# A nanobody on the alpha subunit of RNA polymerase

The surface this nanobody covers is made of helices and the loops beside them, with acidic side chains, a few arginines and some hydrophobic residues. It belongs to the alpha subunit of DNA-directed RNA polymerase from Planctomycetota, and the sequence may represent a single domain.

Target: MARTRIPLDQQWVAEQKKTRMLASAVAELELDVRTVNGLEEAGVLYVSELIELTRAELDRIPNFGSKSVERIIQVLGEHGLALRSSWSSPAR

Starting nanobody: QVQLVESGGGLVQAGDSLRLSCAASGRFFDVFPYGWFRQALGKEREFVAVISSDGGRTYYTDSVKGRFTISRDNAKNTVYLQMNSLKPEDTAVYYCARLRRRSLRGYDDPSSYSYWGQGTQVTVSS

Predicted structure:
């Protein structure tokens, strides 16, 4: 006797995970406490806000070193997300 | 943390003008658009005006077009609402808010905004 399974739509599952991550607070990312505090103090509380920044804009946060920014980029990439590209078309 | 502090409200007579200010703290004032909403007693919060991050685009609810002007000064981290020809129906608590995104998509929906001020009361007597 065989059980028929309907395959999950892998694209749909990935999009749901991304949607949940965008709604998450930056404190829920695997970042050190100093990095999270810096983001929150600068007015970046949600992942959806974080991805609106370019790397150059993120570098404006005081006391952020390049390692903090690189860690943010790495963690976002693990969730299929990225910072805004500086050469991307402007928002319309 | 981002804090938005409104000021400039008060009691005025119909036909008067007021200028509201919204002082924003934090590092990214120049990145995000800002808007004004208002809430009259017993009513839901409603959109008034929005301004893009560079100040180049603005939108207004129909009832204030031609009377209200939103502006911003990125050097002072401040958003303004110049309210001319005030009417009793403009009576409300006015709130400043920051959009979650740098585009103006969803500008008339309160759920599109991440930070809100405490509000300033504007009362227009007839």
């Amino acid at each position: 006797m065989a059980r028929t399974r309907i395959p999950l739509d892998q694209q749909w599952v990935a999009e749901q995970k991304k949607t949940r991550m965008l709604a998450s607070a930056v404190a829920e990312l695997e970042l050190d406490v100093r990095t999270v505090n810096g983001l929150e103090e600068a007015g970046v509380l949600y992942v959806s806000e974080l991805i609106e920044l370019t790397r150059a804009e993120l570098d404006r946060i005081p006391n952020f070193g390049s390692k903090s920014v690189e860690r943010i980029i790495q963690v976002l990439g693990e969730h299929g997300l990225a910072l805004r590209s500086s050469w991307s078309s402007p928002a319309r | 943390q981002v804090q938005l502090v409104e000021s400039g409200g008060g009691l005025v007579q119909a036909g008067d003008s007021l200028r509201l200010s919204c002082a924003a703290s934090g590092r990214f004032f120049d990145v995000f658009p800002y808007g004004w909403f208002r809430q009259a007693l017993g009513k839901e919060r409603e959109f008034v005006a929005v301004i893009s991050s560079d100040g180049g685009r603005t939108y207004y609810t129909d009832s204030v077009k031609g009377r209200f002007t939103i502006s911003r000064d990125n050097a002072k981290n401040t958003v303004y609402l110049q309210m001319n020809s005030l009417k009793p129906e403009d009576t409300a608590v006015y709130y400043c808010a920051r959009l979650r995104r740098r585009s103006l998509r969803g500008y008339d929906d309160p759920s599109s905004y991440s930070y809100w001020g405490q509000g300033t009361q504007v009362t227009v007597s007839s």

Nothing here has been assayed: the structures and all effects on binding are a model's predictions. Residues are numbered sequentially along each chain, without an antibody numbering scheme. Every swap is in the nanobody, and each mutant is built from and compared with the working design, the best one so far.

## CDR3 and the target's glutamates

Problem: In CDR1, V31 rests on target L53. In CDR3, S103 grazes target A91, while R102 forms a salt bridge with E57, hydrogen-bonds to the E52 backbone and lies against the like-charged R84. What does V31N/R102N/S103Y do?

Solution: Predicted binding is reduced, and the model cannot place the mutant reliably. Losing a salt bridge and a hydrophobic contact may outweigh any relief from R84, though the swaps cannot be judged separately.

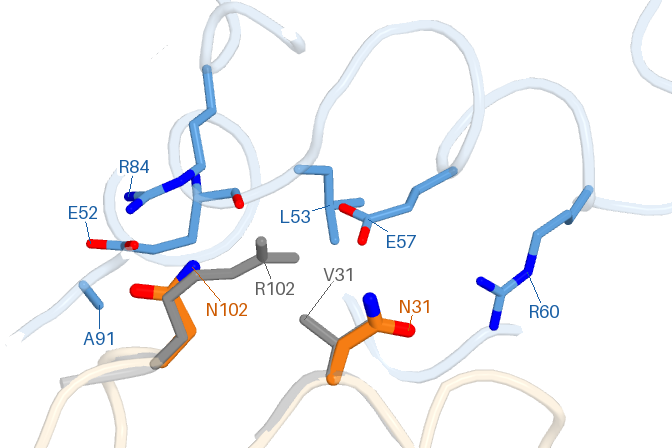
R102N and V31N overlaid on the earlier pose near target E52, L53 and E57, with old side chains gray, new ones orange and target residues blue. Dashes in these pictures mark polar contacts in a single prediction; the discussion ignores those that don't recur across predictions.

Problem: S114, late in CDR3, hydrogen-bonds to target E49. How does S114E fare?

Solution: It reduces predicted binding and leaves the docking uncertain. A hydroxyl can donate a hydrogen bond to a carboxylate, whereas a second carboxylate probably repels it.

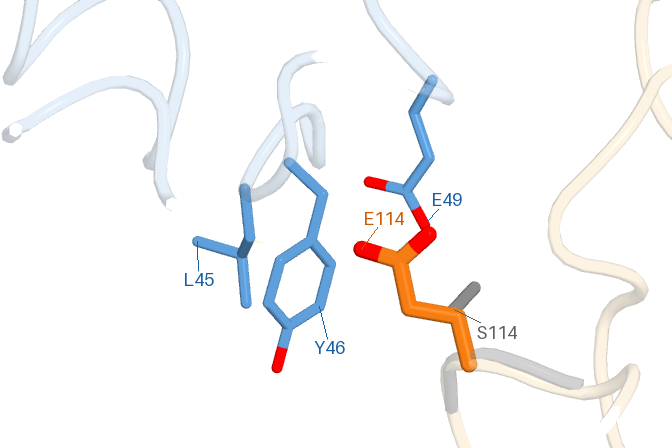
S114E overlaid on the earlier pose, beside target L45, Y46 and E49.

## The patch under CDR1

Problem: F28 of CDR1 lies against target A42, V44, L53, E57, R60 and I61. With an arginine among those neighbours, what comes of F28E?

Solution: Predicted binding is reduced, with no dependable pose. The patch is largely hydrophobic, and burying a charge there probably costs more than R60 could repay.

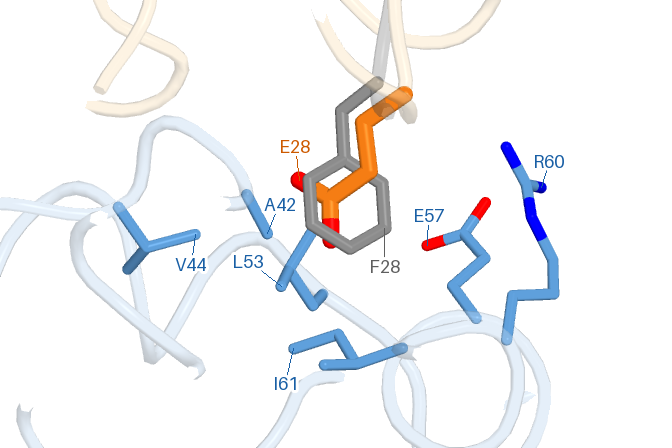
F28E overlaid on the earlier pose, among target A42, V44, L53, R60 and I61.

Problem: F28W/R100P/R101G enlarges the same ring and removes two CDR3 arginines. R100 only skims target Y46, S48, E49 and E52, while R101 forms a salt bridge with E52. What follows?

Solution: The model settles on no clear complex, and predicted binding is reduced. Tryptophan may crowd the patch, or proline and glycine may distort CDR3.

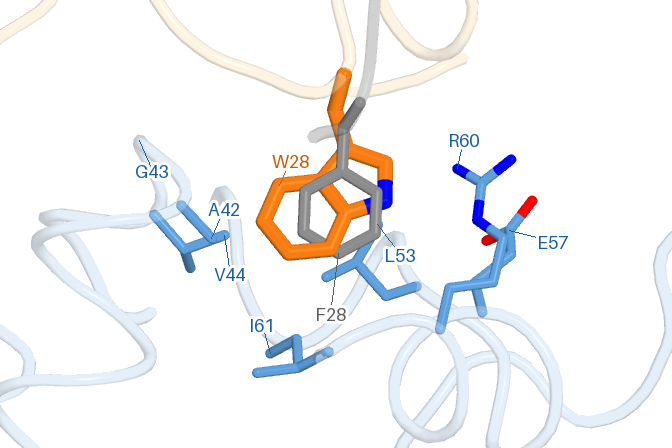
F28W among target A42, V44, L53 and I61.

## The target from G43 to R60

Problem: D30 in CDR1 pairs with target R60, and S114 bonds to E49. Y115 in CDR3 covers target G43 and L45 and hydrogen-bonds to the G43 backbone. What is the effect of D30Q/S114R/Y115I?

Solution: Predicted binding is again reduced, and the pose is unresolved. Arginine might complement E49, but the mutant also gives up a salt bridge and the tyrosine's ring and hydroxyl, so the cause is open.

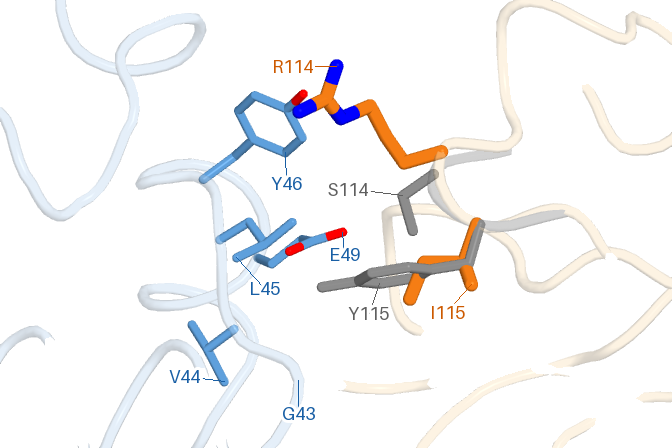
S114R and Y115I overlaid on the earlier pose, near target G43, L45 and E49.

Problem: F32 in CDR1 leans on target E52 and L53, and Y115 on G43 and L45. Can histidine stand in for both, as F32H/Y115H?

Solution: The pair reduces predicted binding, with no trustworthy placement. Histidine is smaller and more polar than either residue and may cover these surfaces less well.

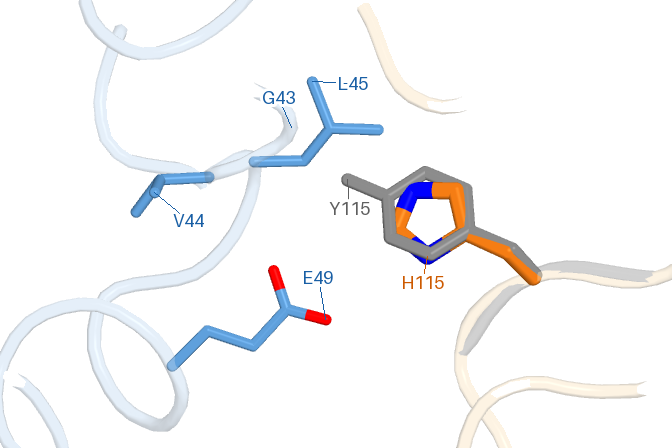
Y115H overlaid on the earlier pose, near target G43, L45 and E49.

Problem: R100 makes only glancing contact, while R102 holds target E57 and the E52 backbone. What happens with R100Y/R102Q?

Solution: Predicted binding is reduced and the docking becomes doubtful. Glutamine can donate hydrogen bonds but cannot form the salt bridge, a plausible cause, though the tyrosine may contribute.

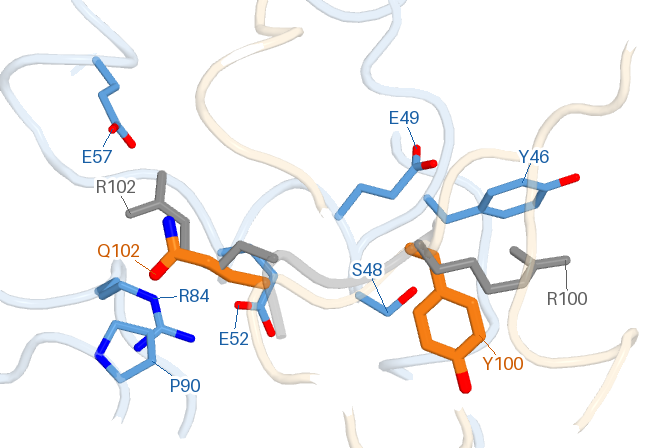
R102Q and R100Y near target E49, E52, E57 and R84.

Problem: F32N, on its own, puts a small amide where the ring meets target E52 and L53. Does it suit this acidic neighbourhood?

Solution: The swap reduces predicted binding, and no firm pose emerges. This position seems to need a broad surface more than a polar group. The working design is still the starting sequence.

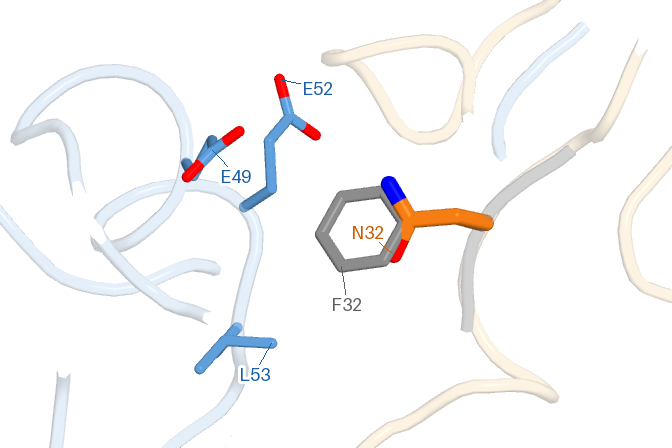
F32N overlaid on the earlier pose, by target E49, E52 and L53.

## The edges of the site and the E49–E52 face

Problem: G26 in CDR1 just brushes target E41 and A42, and S103 does the same to A91. What does G26Y/S103E bring?

Solution: Predicted binding is greatly improved, and this becomes the working design. Y26 lies on target A42 and G43, and E103 forms a salt bridge with R84, despite sitting near the like-charged E52. Binder Y115 now packs against and hydrogen-bonds to target E49.

There are costs: binder R101 comes close to target R84, F32 leaves L53, and the hydrogen bonds from R27 to A42 and from R98 to G43 disappear. Both swaps plausibly help by turning marginal positions into real contacts, but their shares are unknown.

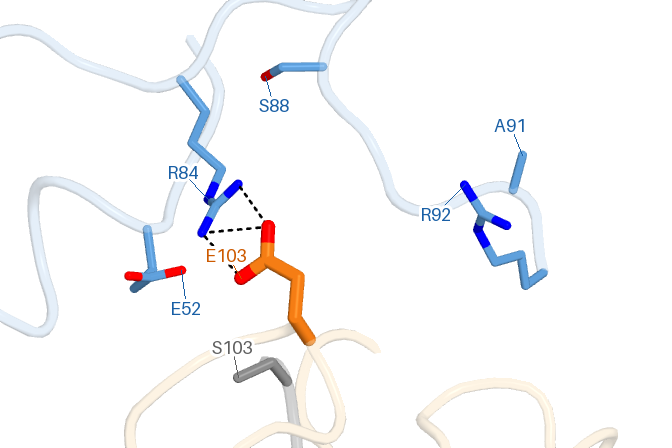
S103E near target E52, R84 and A91.

Problem: F32 now rests only on target E52. What does F32W do?

Solution: It improves predicted binding and is carried forward. W32 spans target E49 and E52, and the larger ring probably covers more of their side chains, which fits the poorer showing of asparagine and histidine. Elsewhere, binder V2 meets target L45, V31 packs against L53, and F28 gains a backbone hydrogen bond with A42, while R27 loses its bond to R60.

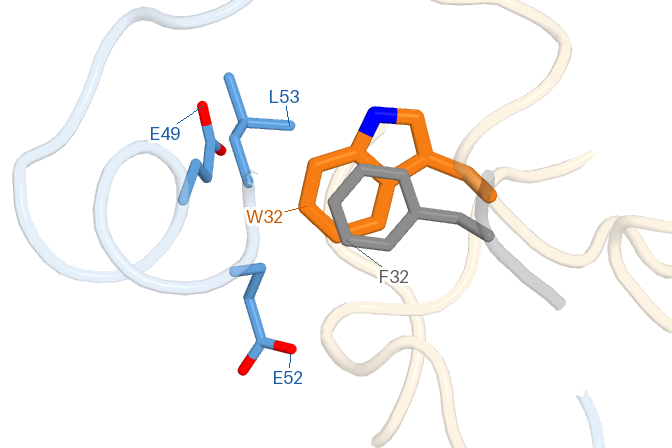
F32W beside target E49, E52 and L53.

## The target's tail and its second helical stretch

Problem: D30 forms a salt bridge with target R60. R57, in CDR2, lies against target R92 and hydrogen-bonds to the A91 backbone. How does D30L/R57M compare?

Solution: Predicted binding is reduced. M57 keeps the R92 contact without the hydrogen bond, L30 finds no lasting partner, and binder F28 slips off R60. The lost salt bridge is a likely cause, though it is not tested alone.

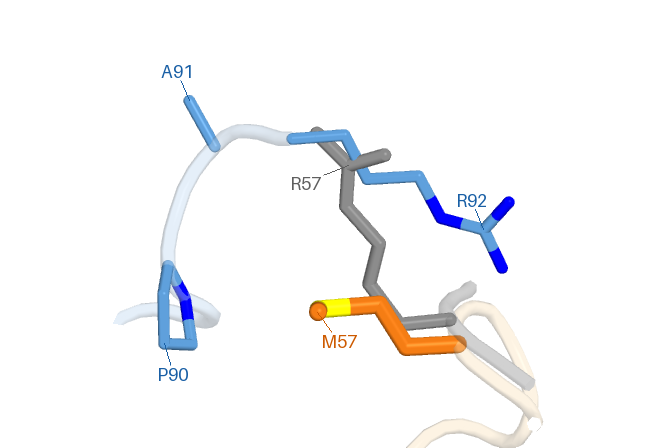
R57M near target P90, A91 and R92.

Problem: R102 still bonds to target E57 and the E52 backbone, packs against E52 and W87, and sits near the positive R84. What if R102G removes the side chain?

Solution: Predicted binding is sharply reduced, and the model no longer finds a convincing complex. This single swap suggests that the arginine's reach and charge are worth far more than any repulsion from R84, although glycine may also loosen the loop.

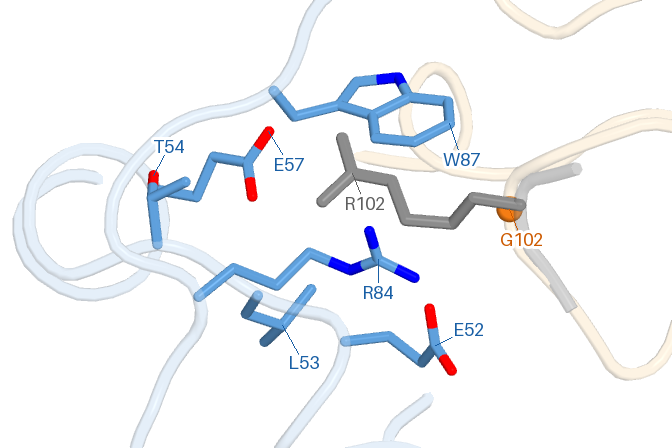
R102G overlaid on the earlier pose, near target E52, E57, R84 and W87.

Problem: R101 pairs with target E52, R102 with E57, and Y115 contacts L45 and E49. What results from R101S/R102F/Y115D?

Solution: The reduction in predicted binding is large, and the placement is unreliable. Two positive charges leave and a negative one arrives, probably a poor match for this acidic face. Phenylalanine offers bulk but none of arginine's polar bonds.

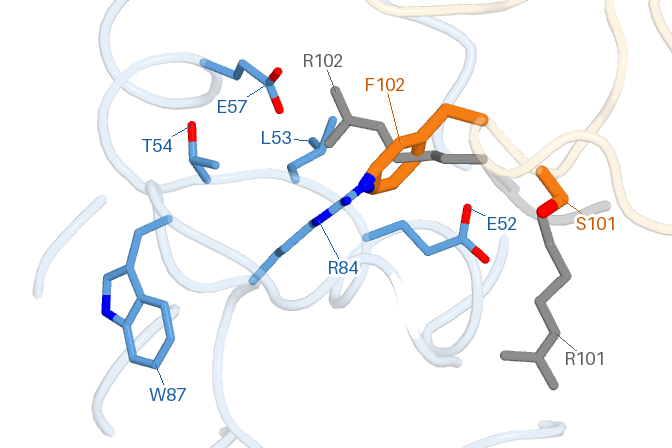
R102F and R101S near target E52, E57 and W87.

## CDR1 along the A42 side

Problem: F28 packs against target A42, V44, L53, R60 and I61, with a backbone hydrogen bond to A42. Binder P33 and R100 have no persistent target contact. What does F28L/P33A/R100N do?

Solution: Predicted binding is improved, and all three swaps join the working design. L28 keeps the backbone bond but packs only against A42 and I61. A33 stays clear of the target, and N100 grazes E52. Binder V31 gains target E57, while R57 loses its bond to A91.

These contacts do not explain the gain, and no one swap can take the credit. Leucine is at least tolerated, consistent with a patch that prefers moderate hydrophobic bulk.

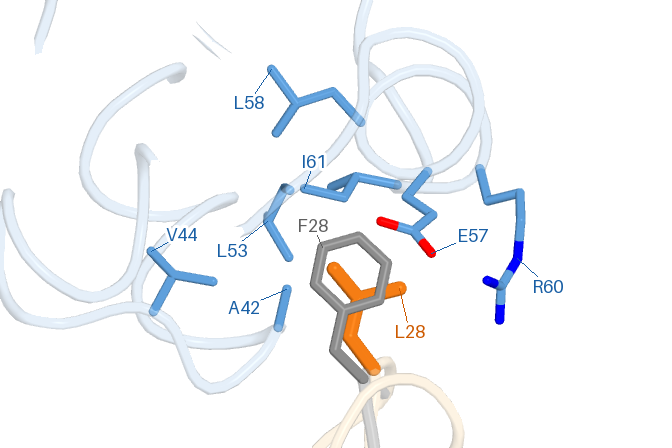
F28L among target A42, V44, L53 and I61.

Problem: R27 in CDR1 rests against target P62. What changes with R27Q?

Solution: Predicted binding is essentially unchanged, so the working design keeps R27. Q27 retains the P62 contact and adds a backbone hydrogen bond with target E41. The charge appears to matter little here.

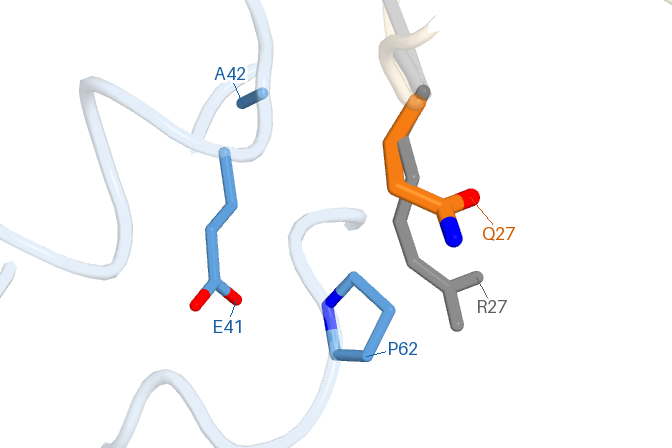
R27Q near target E41, A42 and P62.

Problem: Y26 covers target A42 and G43. How does the smaller, branched side chain of Y26T fare?

Solution: Predicted binding is reduced. T26 hardly reaches either residue, binder V2 loses target L45, and L28 loses its backbone bond with A42, though it gains R60. A broad ring probably covers these small residues better than threonine or glycine can.

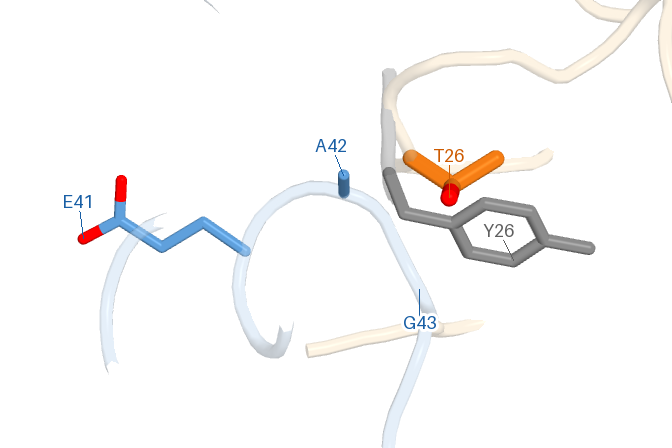
Y26T beside target E41, A42 and G43.

## Around P90 and L53

Problem: R57 now only brushes target P90. What does R57L do?

Solution: It leaves predicted binding about the same and is not kept. L57 packs against P90, but this peripheral contact seems to count for little. That also points toward D30L as the costly part of D30L/R57M, although the working design has changed since.

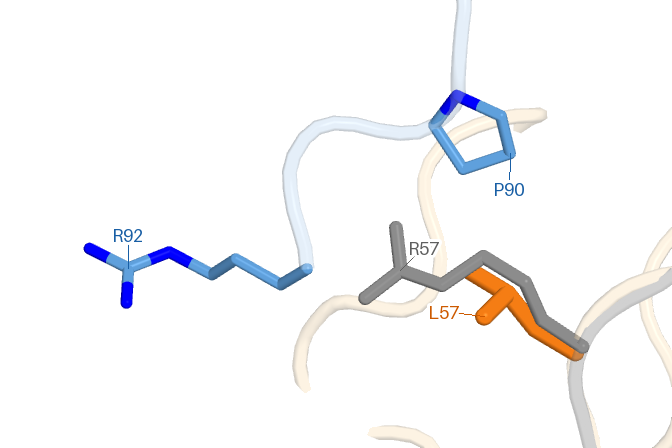
R57L near target P90 and R92.

Problem: V31 sits against target L53 and E57, beside the site where R102 engages E52, E57 and W87. What is the effect of V31Y/R102D?

Solution: Predicted binding is greatly reduced, with no credible pose. Aspartate would put a negative charge among glutamates, which fits the losses with every other replacement of R102. Whether the tyrosine also crowds its neighbours cannot be told.

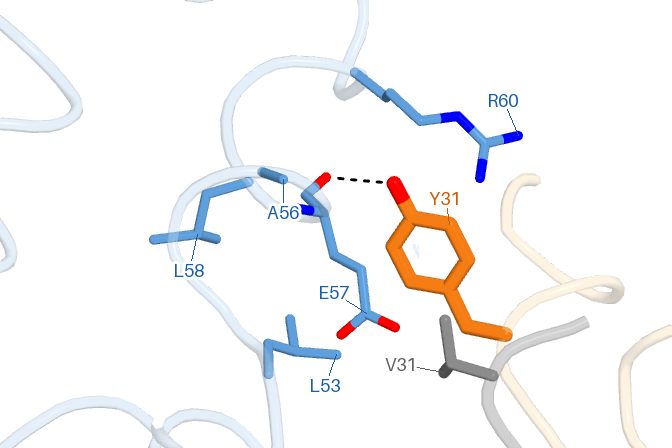
V31Y near target L53, E57 and R60.

## The whole interface

The best design overall carries G26Y/F28L/F32W/P33A/R100N/S103E. Its predicted binding is greatly improved over the start, and its interface is modelled with confidence.

Final nanobody: QVQLVESGGGLVQAGDSLRLSCAASYRLFDVWAYGWFRQALGKEREFVAVISSDGGRTYYTDSVKGRFTISRDNAKNTVYLQMNSLKPEDTAVYYCARLNRRELRGYDDPSSYSYWGQGTQVTVSS

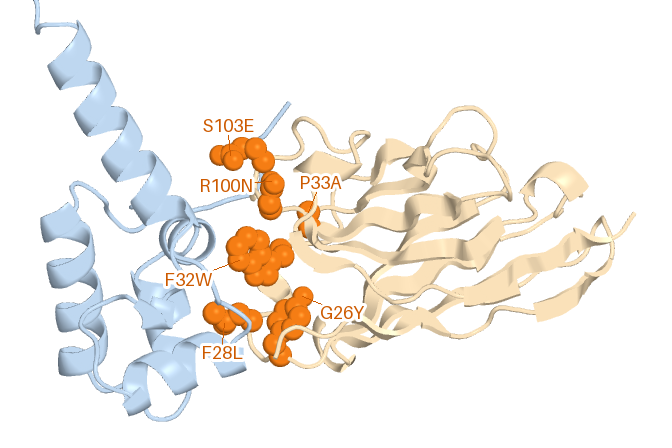
The final complex, with the target pale blue, the nanobody pale orange and side chains that differ from the start shown as orange spheres.

The predictions favor an interface carried by CDR1 and CDR3. In CDR1, they favor an aromatic ring at 26 over target A42 and G43, a medium-sized hydrophobic residue at 28 against A42 and I61, and tryptophan at 32 across E49 and E52. Binder V31 on target L53 and D30 opposite R60 look worth keeping, though neither was changed alone.

In CDR3, the clearest preference is arginine at 102, reaching target E57 and the E52 backbone. Glutamate at 103 complements target R84, while binder R98 and Y115 engage E49, with the tyrosine also covering L45. Positions 27 and 57 appear to allow some freedom.

The predictions argue against replacing R102, placing an acid at 28 or 114, or shrinking the rings at 26 and 32. More tentatively, they also argue against giving up the tyrosine at 115.